The starting design is an antibody Fv modelled against the CRISPR-associated endoribonuclease Cas2 from Candidatus Brocadiales. Every structure and binding effect described here is computed, not measured.

Target sequence: MFVVVAYDISNDKRRTKLFKALKNFGTPVQYSVFECLLNKKDFKDMQKNVREITKRNKDKVRIYTLCGSCQDTIINIDTGQIRKRKEVIVV

Starting design: VH: DVQLVESGGGLVQPGGSRKLSCSASGFTLRDYAMHWVRQAPEKGLEWVAYIQARRNLGYYADTVKGRFTISRDDPKNTLFLQMTSLRSEDTAMYYCVRFEYTEDGHAMAFWGQGTTLTVSS VL: DIVMTQATSSVPVTPGESVSISCRSSKSDFLTDLFNLLYWFLQRPGQSPQLLIYRVSDRASGVPDRFSGSGSGTAFTLTISRLEAEDVGVYYCMQRNIGRLTFGAGTKLELK

Predicted starting complex, target first:
């Protein structure tokens, strides 16, 4: 599965820790943006790492998941809403 | 200093096999995504393959899918491209490339000097 | 599949002039638009390619300010002001799309 992770973390220590953790799952492709090609198990592991490092009411993380045949389809869920053709998971 | 040195090219017959190597120095290869990019004589650049950092999961251009395998040997700090069922269209200069962003948002690309593969009778 | 088109294959140039090189993608990609995953590379004669521009308009380390990039959506431009003789070579645009790198066919700048 194709996954893009975009984050906005103001605390320097948590931001660096998240960058290092995400290097285990993907490649930085812009400031605070990672591109990840993952199976379902690794995707769950990545989400667990993100939740362990970030603080929910201080940090913003958006996760865009794309199907292999629908690479232009992203569902935004940063407010608990899923918009068709977009995918974002806010933690 | 970051350096990438490709080797293993040369003359190969159609249908043959060849393994290209890319020796990395100045950084730990395992920690970075890597690409192979090729350039046929007097032609443009063509992306060939990609391997993620810390994983042995490779991704390929449609023109090479099923015939080429990207891999690395972390103890030797070396990237590979295993090529099989070679065709005359595979004749090119092959570059290994490190291409990603730093934590502070600067893009960096490091290219080797290339190694030439010639597929001919 | 995304195709990157550089309509002009060769441009004769004179040092000191300004020149623009165009690049078009076959379709607008949401991730490319959101994250500006458009790049320019220069390959000088006998050399490996070097990165000039990333994020559409940001200069790579050591790239002179006479190089500038612009564009959005499917249309992008590299502009070279006060061109120098060392600026000759082949210029490639490139778009990143989840691990894939898609290059244009290149535009050669050569001295008149």
């Amino acid at each position: 599965m194709f996954v893009v992770v975009a984050y906005d973390i103001s605390n320097d220590k948590r931001r660096t820790k998240l960058f290092k953790a995400l290097k285990n799952f993907g490649t930085p492709v812009q400031y605070s943006v990672f591109e990840c090609l993952l199976n379902k198990k690794d995707f769950k592991d990545m989400q667990k790492n993100v939740r362990e490092i970030t603080k929910r009411n201080k940090d913003k993380v958006r996760i865009y998941t794309l199907c292999g045949s629908c690479q232009d389809t992203i569902i935004n869920i940063d407010t608990g809403q899923i918009r068709k053709r977009k995918e974002v998971i806010v933690v | 200093d970051v350096q990438l040195v490709e080797s293993g090219g040369g003359l190969v017959q159609p249908g043959g096999s060849r393994k290209l190597s890319c020796s990395a120095s100045g950084f730990t290869l395992r920690d970075y995504a890597m690409h192979w990019v090729r350039q046929a004589p007097e032609k443009g650049l063509e992306w060939v393959a990609y391997i993620q950092a810390r994983r042995n999961l490779g991704y390929y251009a449609d023109t090479v899918k099923g015939r080429f395998t990207i891999s690395r040997d972390d103890p030797k700090n070396t990237l590979f491209l295993q090529m099989t069922s070679l065709r005359s269209e595979d004749t090119a200069m092959y570059y290994c490339v490190r291409f990603e962003y730093t934590e502070d948002g600067h893009a960096m690309a490091f290219w080797g000097q290339g190694t030439t593969l010639t597929v001919s009778s | 599949d995304i195709v990157m088109t550089q309509a002009t294959s060769s441009v004769p140039v004179t040092p000191g002039e300004s020149v623009s090189i165009s690049c078009r993608s076959s379709k607008s990609d949401f991730l490319t638009d959101l994250f500006n995953l458009l790049y320019w590379f220069l390959q000088r004669p006998g050399q490996s390619p070097q990165l000039l521009i990333y994020r559409v308009s940001d200069r790579a380390s050591g790239v002179p300010d006479r190089f500038s990039g612009s564009g959005s959506g499917t249309a992008f431009t590299l502009t070279i002001s006060r061109l120098e003789a060392e600026d000759v070579g082949v210029y490639y645009c490139m778009q990143r799309n989840i691990g894939r790198l898609t290059f244009g066919a290149g535009t050669k700048l050569e001295l008149k």

Binder residues carry H: for the heavy chain or L: for the light, and target residues have no prefix. Numbering is sequential along each chain.

CDR-H2 makes hydrogen bonds to N24, T27 and the backbone of L37, and a salt bridge to D42. CDR-H3 lies along P28, V29 and Q30 and reaches T16, F19 and K23. The light chain covers a hydrophobic patch including F2, V4, A6, V33, Y64 and L66, while L:R96 pairs with E35. Each design is built on, and compared with, the best so far, called the baseline.

## Design 1

Does H:F99L + L:I98L make this a weaker binder? Not weaker, just about equivalent in the prediction.

H:F99 has no steady target contact, and leucine there only grazes T27. L:L98 keeps the isoleucine's packing against F2 and L66 and adds a backbone hydrogen bond to E35. Elsewhere, L:L37 meets V29 and L:F30 leaves I74. These small shifts bring no clear gain, and neither replacement is kept.

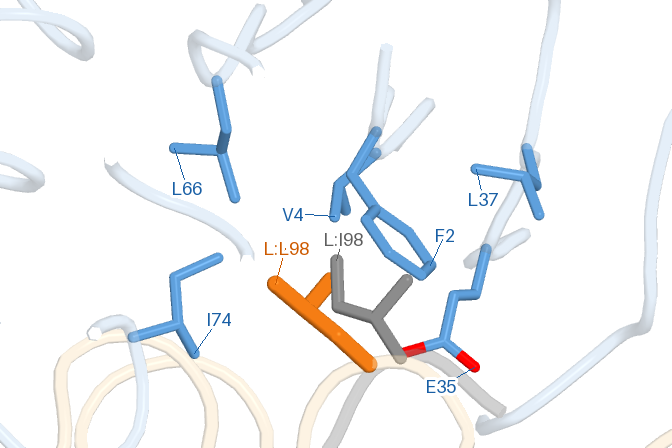
L:I98L is shown with the old side chain gray, the new one orange, and target residues including F2, E35 and L66 blue. In every panel, a dashed line is a polar contact in that particular model; the discussion ignores those that don't recur across predictions.

## Design 2

How does H:Y32V + H:Y101W look for binding? Unremarkable, with predicted binding essentially unchanged.

Valine gives up only the faint contact of H:Y32 with K23. Tryptophan covers P28, V29 and Q30 as H:Y101 does, but trades the backbone-to-backbone hydrogen bond with P28 for a bond to the backbone of V29. The larger ring seems to offer little extra, and the baseline stays.

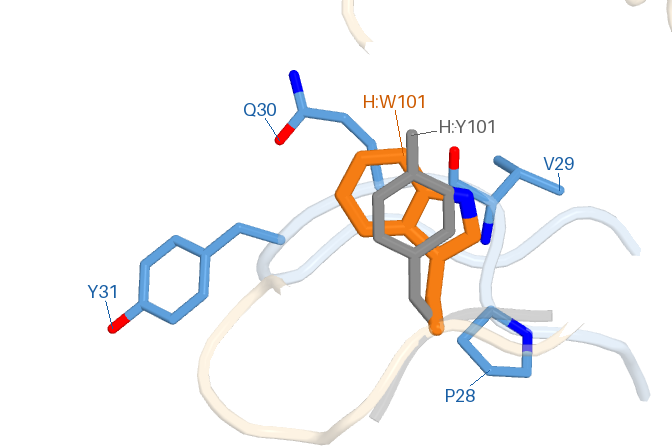
H:Y101W is shown with target residues P28, V29, Q30 and Y31.

## Design 3

Were the binder to carry L:I98L alone, how would it fare? Likely on par with the baseline.

Leucine still rests on F2 and L66 and also reaches Q71, while L:F30 loses I74. This hydrophobic site appears to accept either isomer. The replacement is not carried forward.

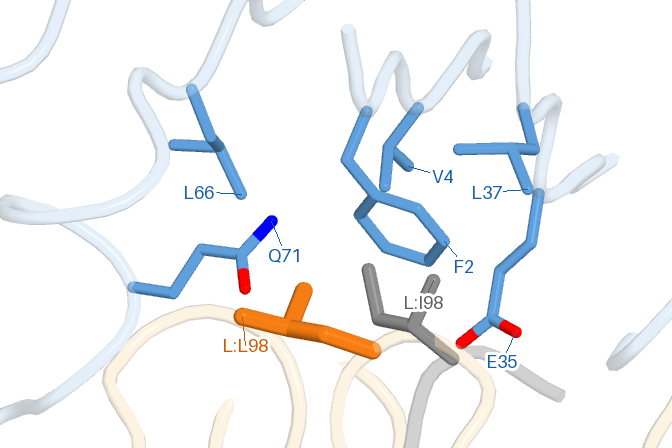
L:I98L is shown with target residues including F2, L66 and Q71.

## Design 4

Where does H:Y59G + L:R96Y land relative to the baseline? Far below it in predicted binding, and it is dropped.

In the baseline, H:Y59 lies against L37, and L:R96 touches V29 and forms a salt bridge with E35. The variant cannot be placed reliably, so its contacts are unknown. Glycine removes a packing side chain and tyrosine removes a positive charge, and either loss could be responsible.

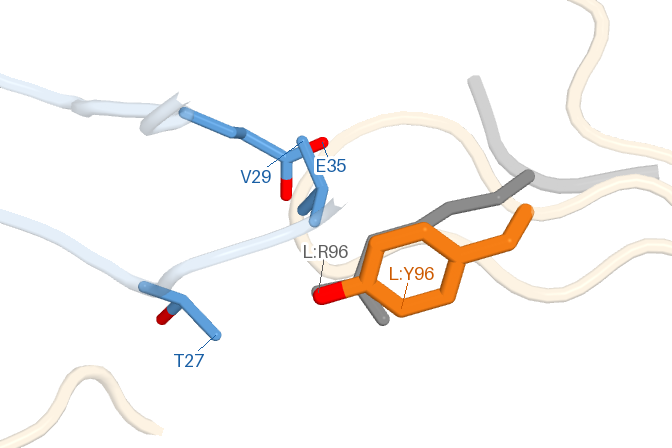
L:R96Y is laid onto the earlier design's pose, beside target residues T27, V29 and E35.

## Design 5

Might H:Y101E + L:R55Y weaken the binder? Yes, it is predicted to be far weaker, so the baseline stands.

The original H:Y101 runs along P28, V29 and Q30, with L:R55 also against Q30. No dependable pose emerges for the variant. Burying glutamate against the nonpolar P28 and V29 could be costly, though its effect cannot be separated from that of L:R55Y.

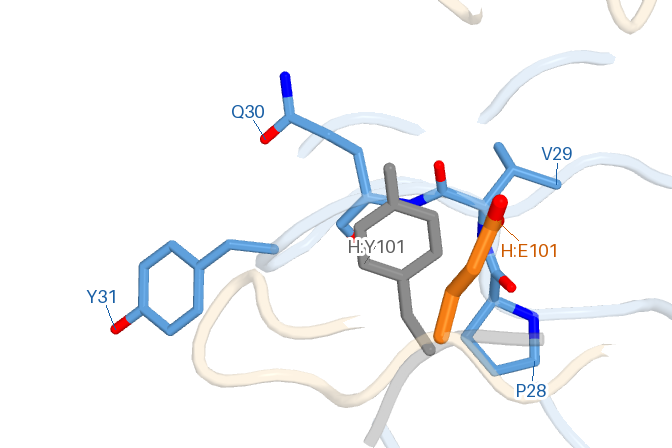
H:Y101E is laid onto the earlier design's pose, beside target residues P28 to Y31.

## Design 6

How does H:Y101V + H:T102N look for binding? Promising: predicted binding improves, and this becomes the baseline.

Valine preserves both the backbone hydrogen bond with P28 and the packing along P28, V29 and Q30, so these contacts need no ring. Its beta-branched shape favors an extended backbone, which may suit pairing with a target strand. H:N102, like the threonine before it, only brushes F19. Elsewhere, L:L31 gains L66 and L:L37 gains V29, while H:E100 loses its salt bridge to K23. The credit belongs to the pair, since neither replacement is tested alone.

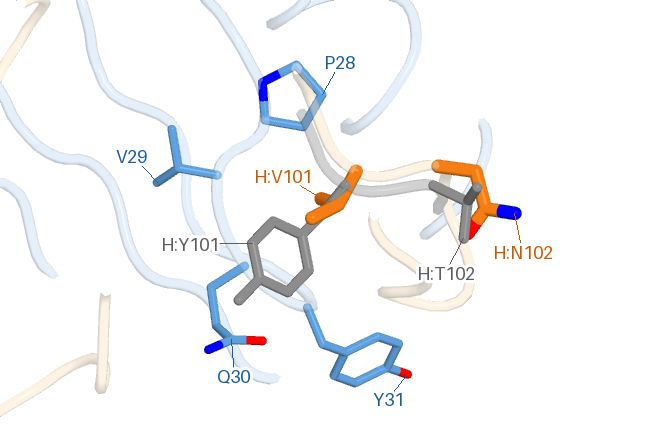
H:Y101V + H:T102N is shown with target residues P28, V29, Q30 and Y31.

## Design 7

Were the binder to carry L:F30L, how would it fare? Likely about as well as the baseline.

L:F30 leans on Y64, whereas leucine finds no lasting contact. This suggests that the ring contributes little here. The baseline keeps its phenylalanine.

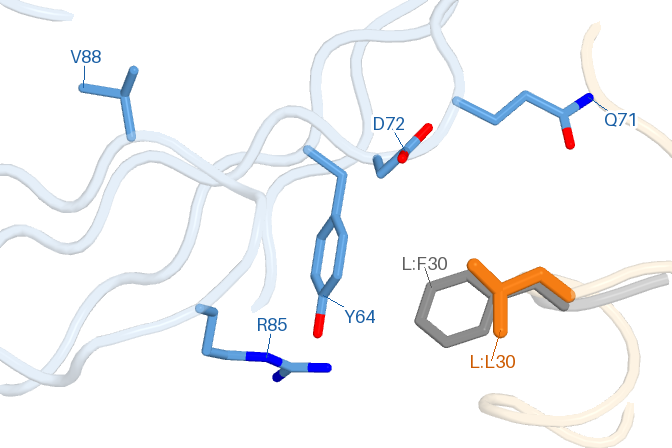
L:F30L is shown with target residues including Y64, Q71 and D72.

## Design 8

Where does H:R54Y + H:G105L land? Far below the baseline in the prediction, and neither replacement is kept.

H:R54 both packs against N24 and hydrogen-bonds to it, while H:G105 skims Q30 and Y31. The variant has no trustworthy pose to compare. Tyrosine may fail to reproduce arginine's polar contact, or leucine may strain a loop shaped around glycine.

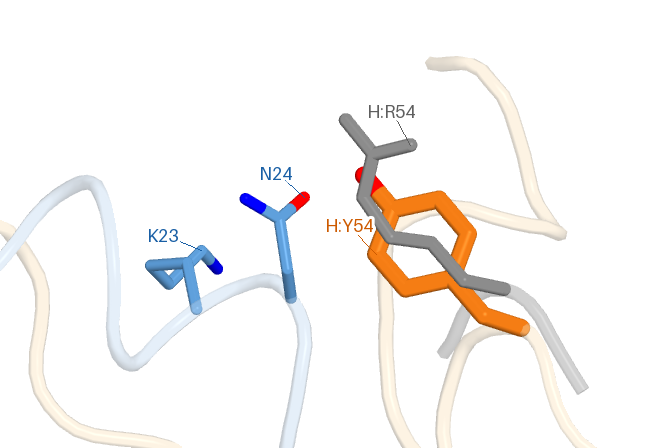
H:R54Y is shown with target residues K23 and N24.

## Design 9

Does L:R55T + L:I98M make this a weaker binder? Not weaker; it is predicted to be stronger, in fact, and becomes the baseline.

Threonine retains the arginine's contact with Q30. L:I98 in the outgoing baseline touches F2, V4 and L66. Methionine keeps F2 and L66, exchanges V4 for E35, and hydrogen-bonds to E35 through its backbone. Meanwhile, H:E100 recovers its salt bridge with K23 and settles against T27. A flexible, unbranched side chain may fit the patch better, although L:R55T could also contribute.

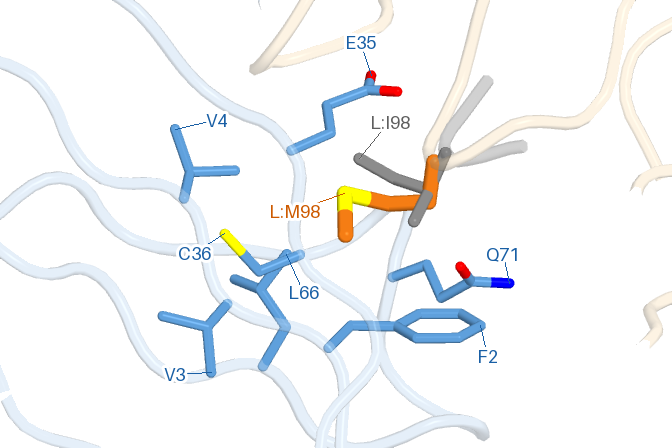
L:I98M is shown with target residues including F2, V4, E35 and L66.

## Design 10

How does L:F30L + L:F35W look for binding? Poor; modelled binding deteriorates, and the pair is set aside.

L:F30 now rests on I75, while leucine only brushes Y64, L66 and D72. L:F35 covers V4, A6 and V33. Tryptophan loses A6 but adds Q30 and Y64, with a backbone hydrogen bond to Q30. Because L:F30L alone is neutral on an earlier baseline, tryptophan is the likelier cause, perhaps fitting less snugly among the small nonpolar side chains.

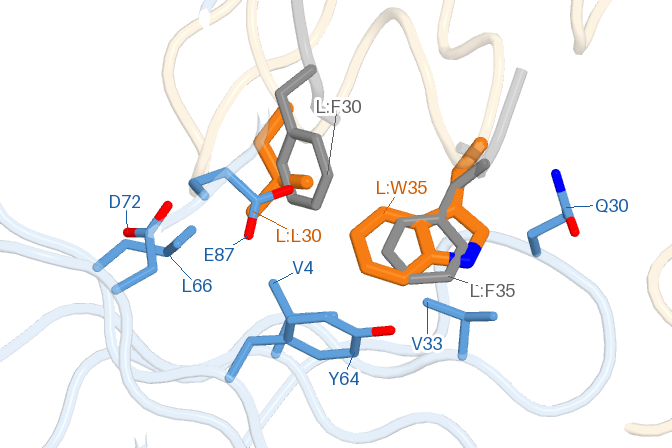
L:F30L + L:F35W is shown with target residues including V4, Q30, V33 and Y64.

## Design 11

Were the binder to carry H:V101F + L:R96K, how would it fare? Likely far worse than the baseline, which stays.

H:V101 pairs with the backbone of P28, L:R96 bridges to E35, and both touch V29. The variant's placement is too uncertain to read. Since tyrosine and tryptophan are both accommodated at H:101, suspicion falls more on lysine. It keeps the charge but lacks arginine's flat guanidinium group, which pairs well with a carboxylate.

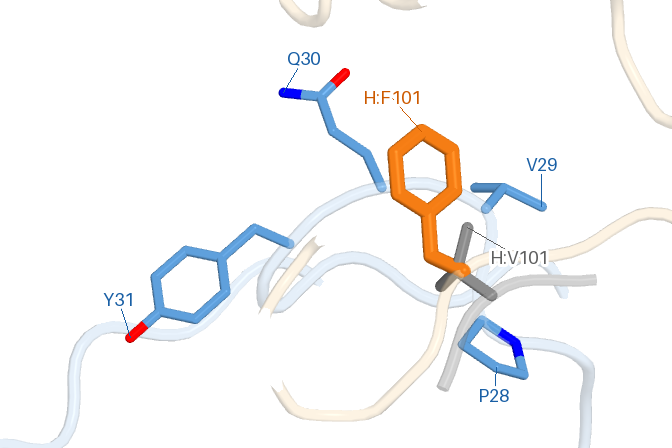
H:V101F is shown with target residues P28, V29, Q30 and Y31.

## Design 12

Where does H:Y59F land relative to the baseline? Below it in computed binding, so it is not kept.

In this baseline H:Y59 sits against F2. Without the hydroxyl, the ring contacts L37 instead. H:Y50 loses its own contact with L37, and L:M98 loses its packing and hydrogen bond with E35. The cost may come from these disturbances to neighboring residues.

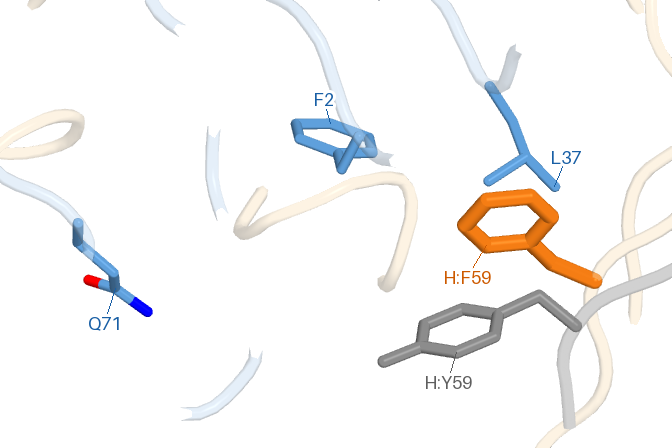
H:Y59F is shown with target residues F2, L37 and Q71.

## Design 13

Might H:Y32E + H:R54N make the binder weaker? Yes, weaker binding is expected, and the baseline holds.

Glutamate turns the tyrosine's glancing contact with K23 into a salt bridge. The shorter asparagine gives up the arginine's hold on N24 and bonds to the backbone of K23. In CDR-H3, H:E100 leaves T27 and H:V101 loses its backbone bond with P28. The new salt bridge apparently cannot offset these losses.

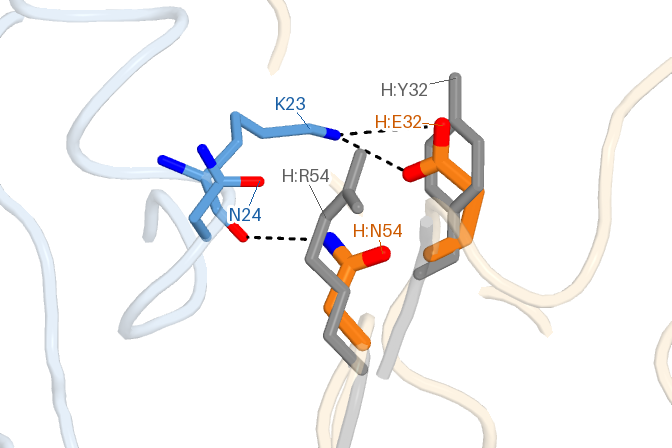
H:Y32E + H:R54N is shown with target residues K23 and N24.

## Design 14

How does H:R55S + H:G105Y look for binding? Unfavorable; predicted binding declines, and both replacements are dropped.

H:R55 reaches D42 and the backbone of N24, whereas serine holds on to neither. Tyrosine packs against Y31, which the glycine hardly meets. H:Q52 gains G26, but H:D31 loses its backbone bond to K23 and H:E100 loses T27. Removing the D42 salt bridge plausibly outweighs the added packing, though replacing the loop glycine may also hurt.

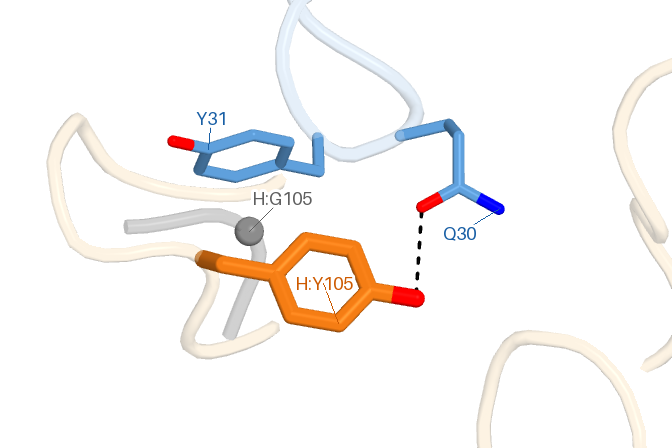
H:G105Y is shown with target residues Q30 and Y31.

## Design 15

Were the binder to carry H:Y59L, how would it fare? Likely better than the baseline, and the replacement is carried forward.

Leucine touches both F2 and L37, where tyrosine reaches only F2 and phenylalanine only L37. As the sole replacement, it earns the credit. Its branched aliphatic side chain seems to fit between these hydrophobic residues better than a flat ring.

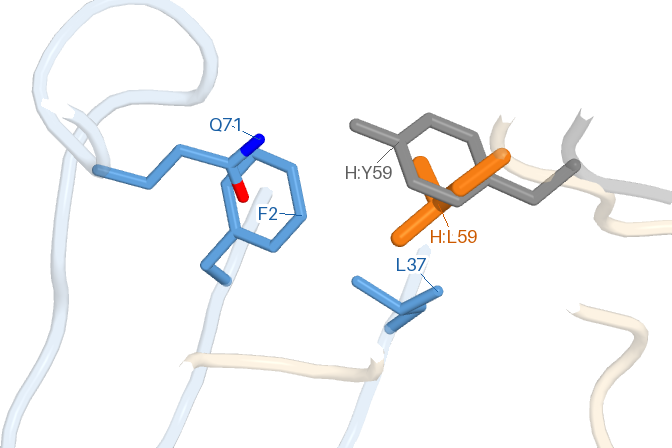
H:Y59L is shown with target residues F2, L37 and Q71.

## Design 16

Where does H:Y50S + H:L59G land? Below the baseline in predicted binding, so neither replacement stays.

H:Y50 hydrogen-bonds to T27 and lies against L37, while H:L59 spans F2 and L37. Serine and glycine make no stable target contact. H:E100 also loses T27, and L:M98 and L:G99 lose their backbone bonds to E35. Trimming both side chains probably removes support for the neighboring loops as well as direct packing.

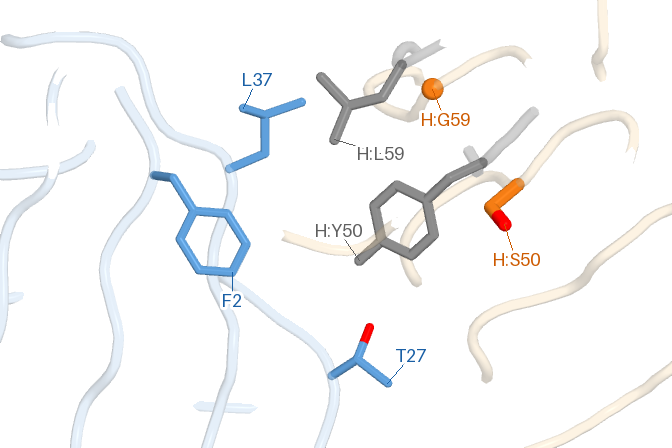
H:Y50S + H:L59G is shown with target residues F2, T27 and L37.

## The final design and what the target favors

The best overall is design 15, carrying H:Y59L + H:Y101V + H:T102N + L:R55T + L:I98M. It is predicted to bind far better than the starting design, and its interface is modelled with confidence.

Final design: VH: DVQLVESGGGLVQPGGSRKLSCSASGFTLRDYAMHWVRQAPEKGLEWVAYIQARRNLGLYADTVKGRFTISRDDPKNTLFLQMTSLRSEDTAMYYCVRFEVNEDGHAMAFWGQGTTLTVSS VL: DIVMTQATSSVPVTPGESVSISCRSSKSDFLTDLFNLLYWFLQRPGQSPQLLIYTVSDRASGVPDRFSGSGSGTAFTLTISRLEAEDVGVYYCMQRNMGRLTFGAGTKLELK

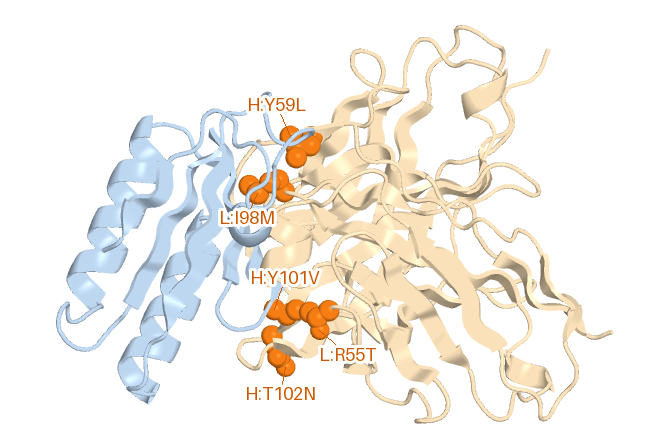
The whole final complex is shown with the target pale blue, the binder pale orange, and side chains that differ from the start as orange spheres.

On the target's hydrophobic surface, the predictions favor fit over bulk: leucine at H:59 across F2 and L37, and phenylalanine at L:35 over V4, A6 and V33. They also favor methionine at L:98 against F2 and L66, and valine at H:101 along P28 to Q30, although these gains come jointly with L:R55T and H:T102N, respectively. L:30 appears more tolerant.

Around that surface, the favored designs keep their polar anchors: L:R96 with E35, H:R54 with N24, H:R55 with D42 and H:Y50 with T27. The final design also has backbone hydrogen bonds from H:V101 to P28 and from CDR-L3 to E35.

The predictions argue against replacing those anchors, even with lysine at L:96. They also disfavor glycine or phenylalanine at H:59, glutamate at H:101, tryptophan at L:35 and bulky residues at H:105. Apart from phenylalanine at H:59, these cautions rest on paired replacements, so the blame on any single position remains an inference.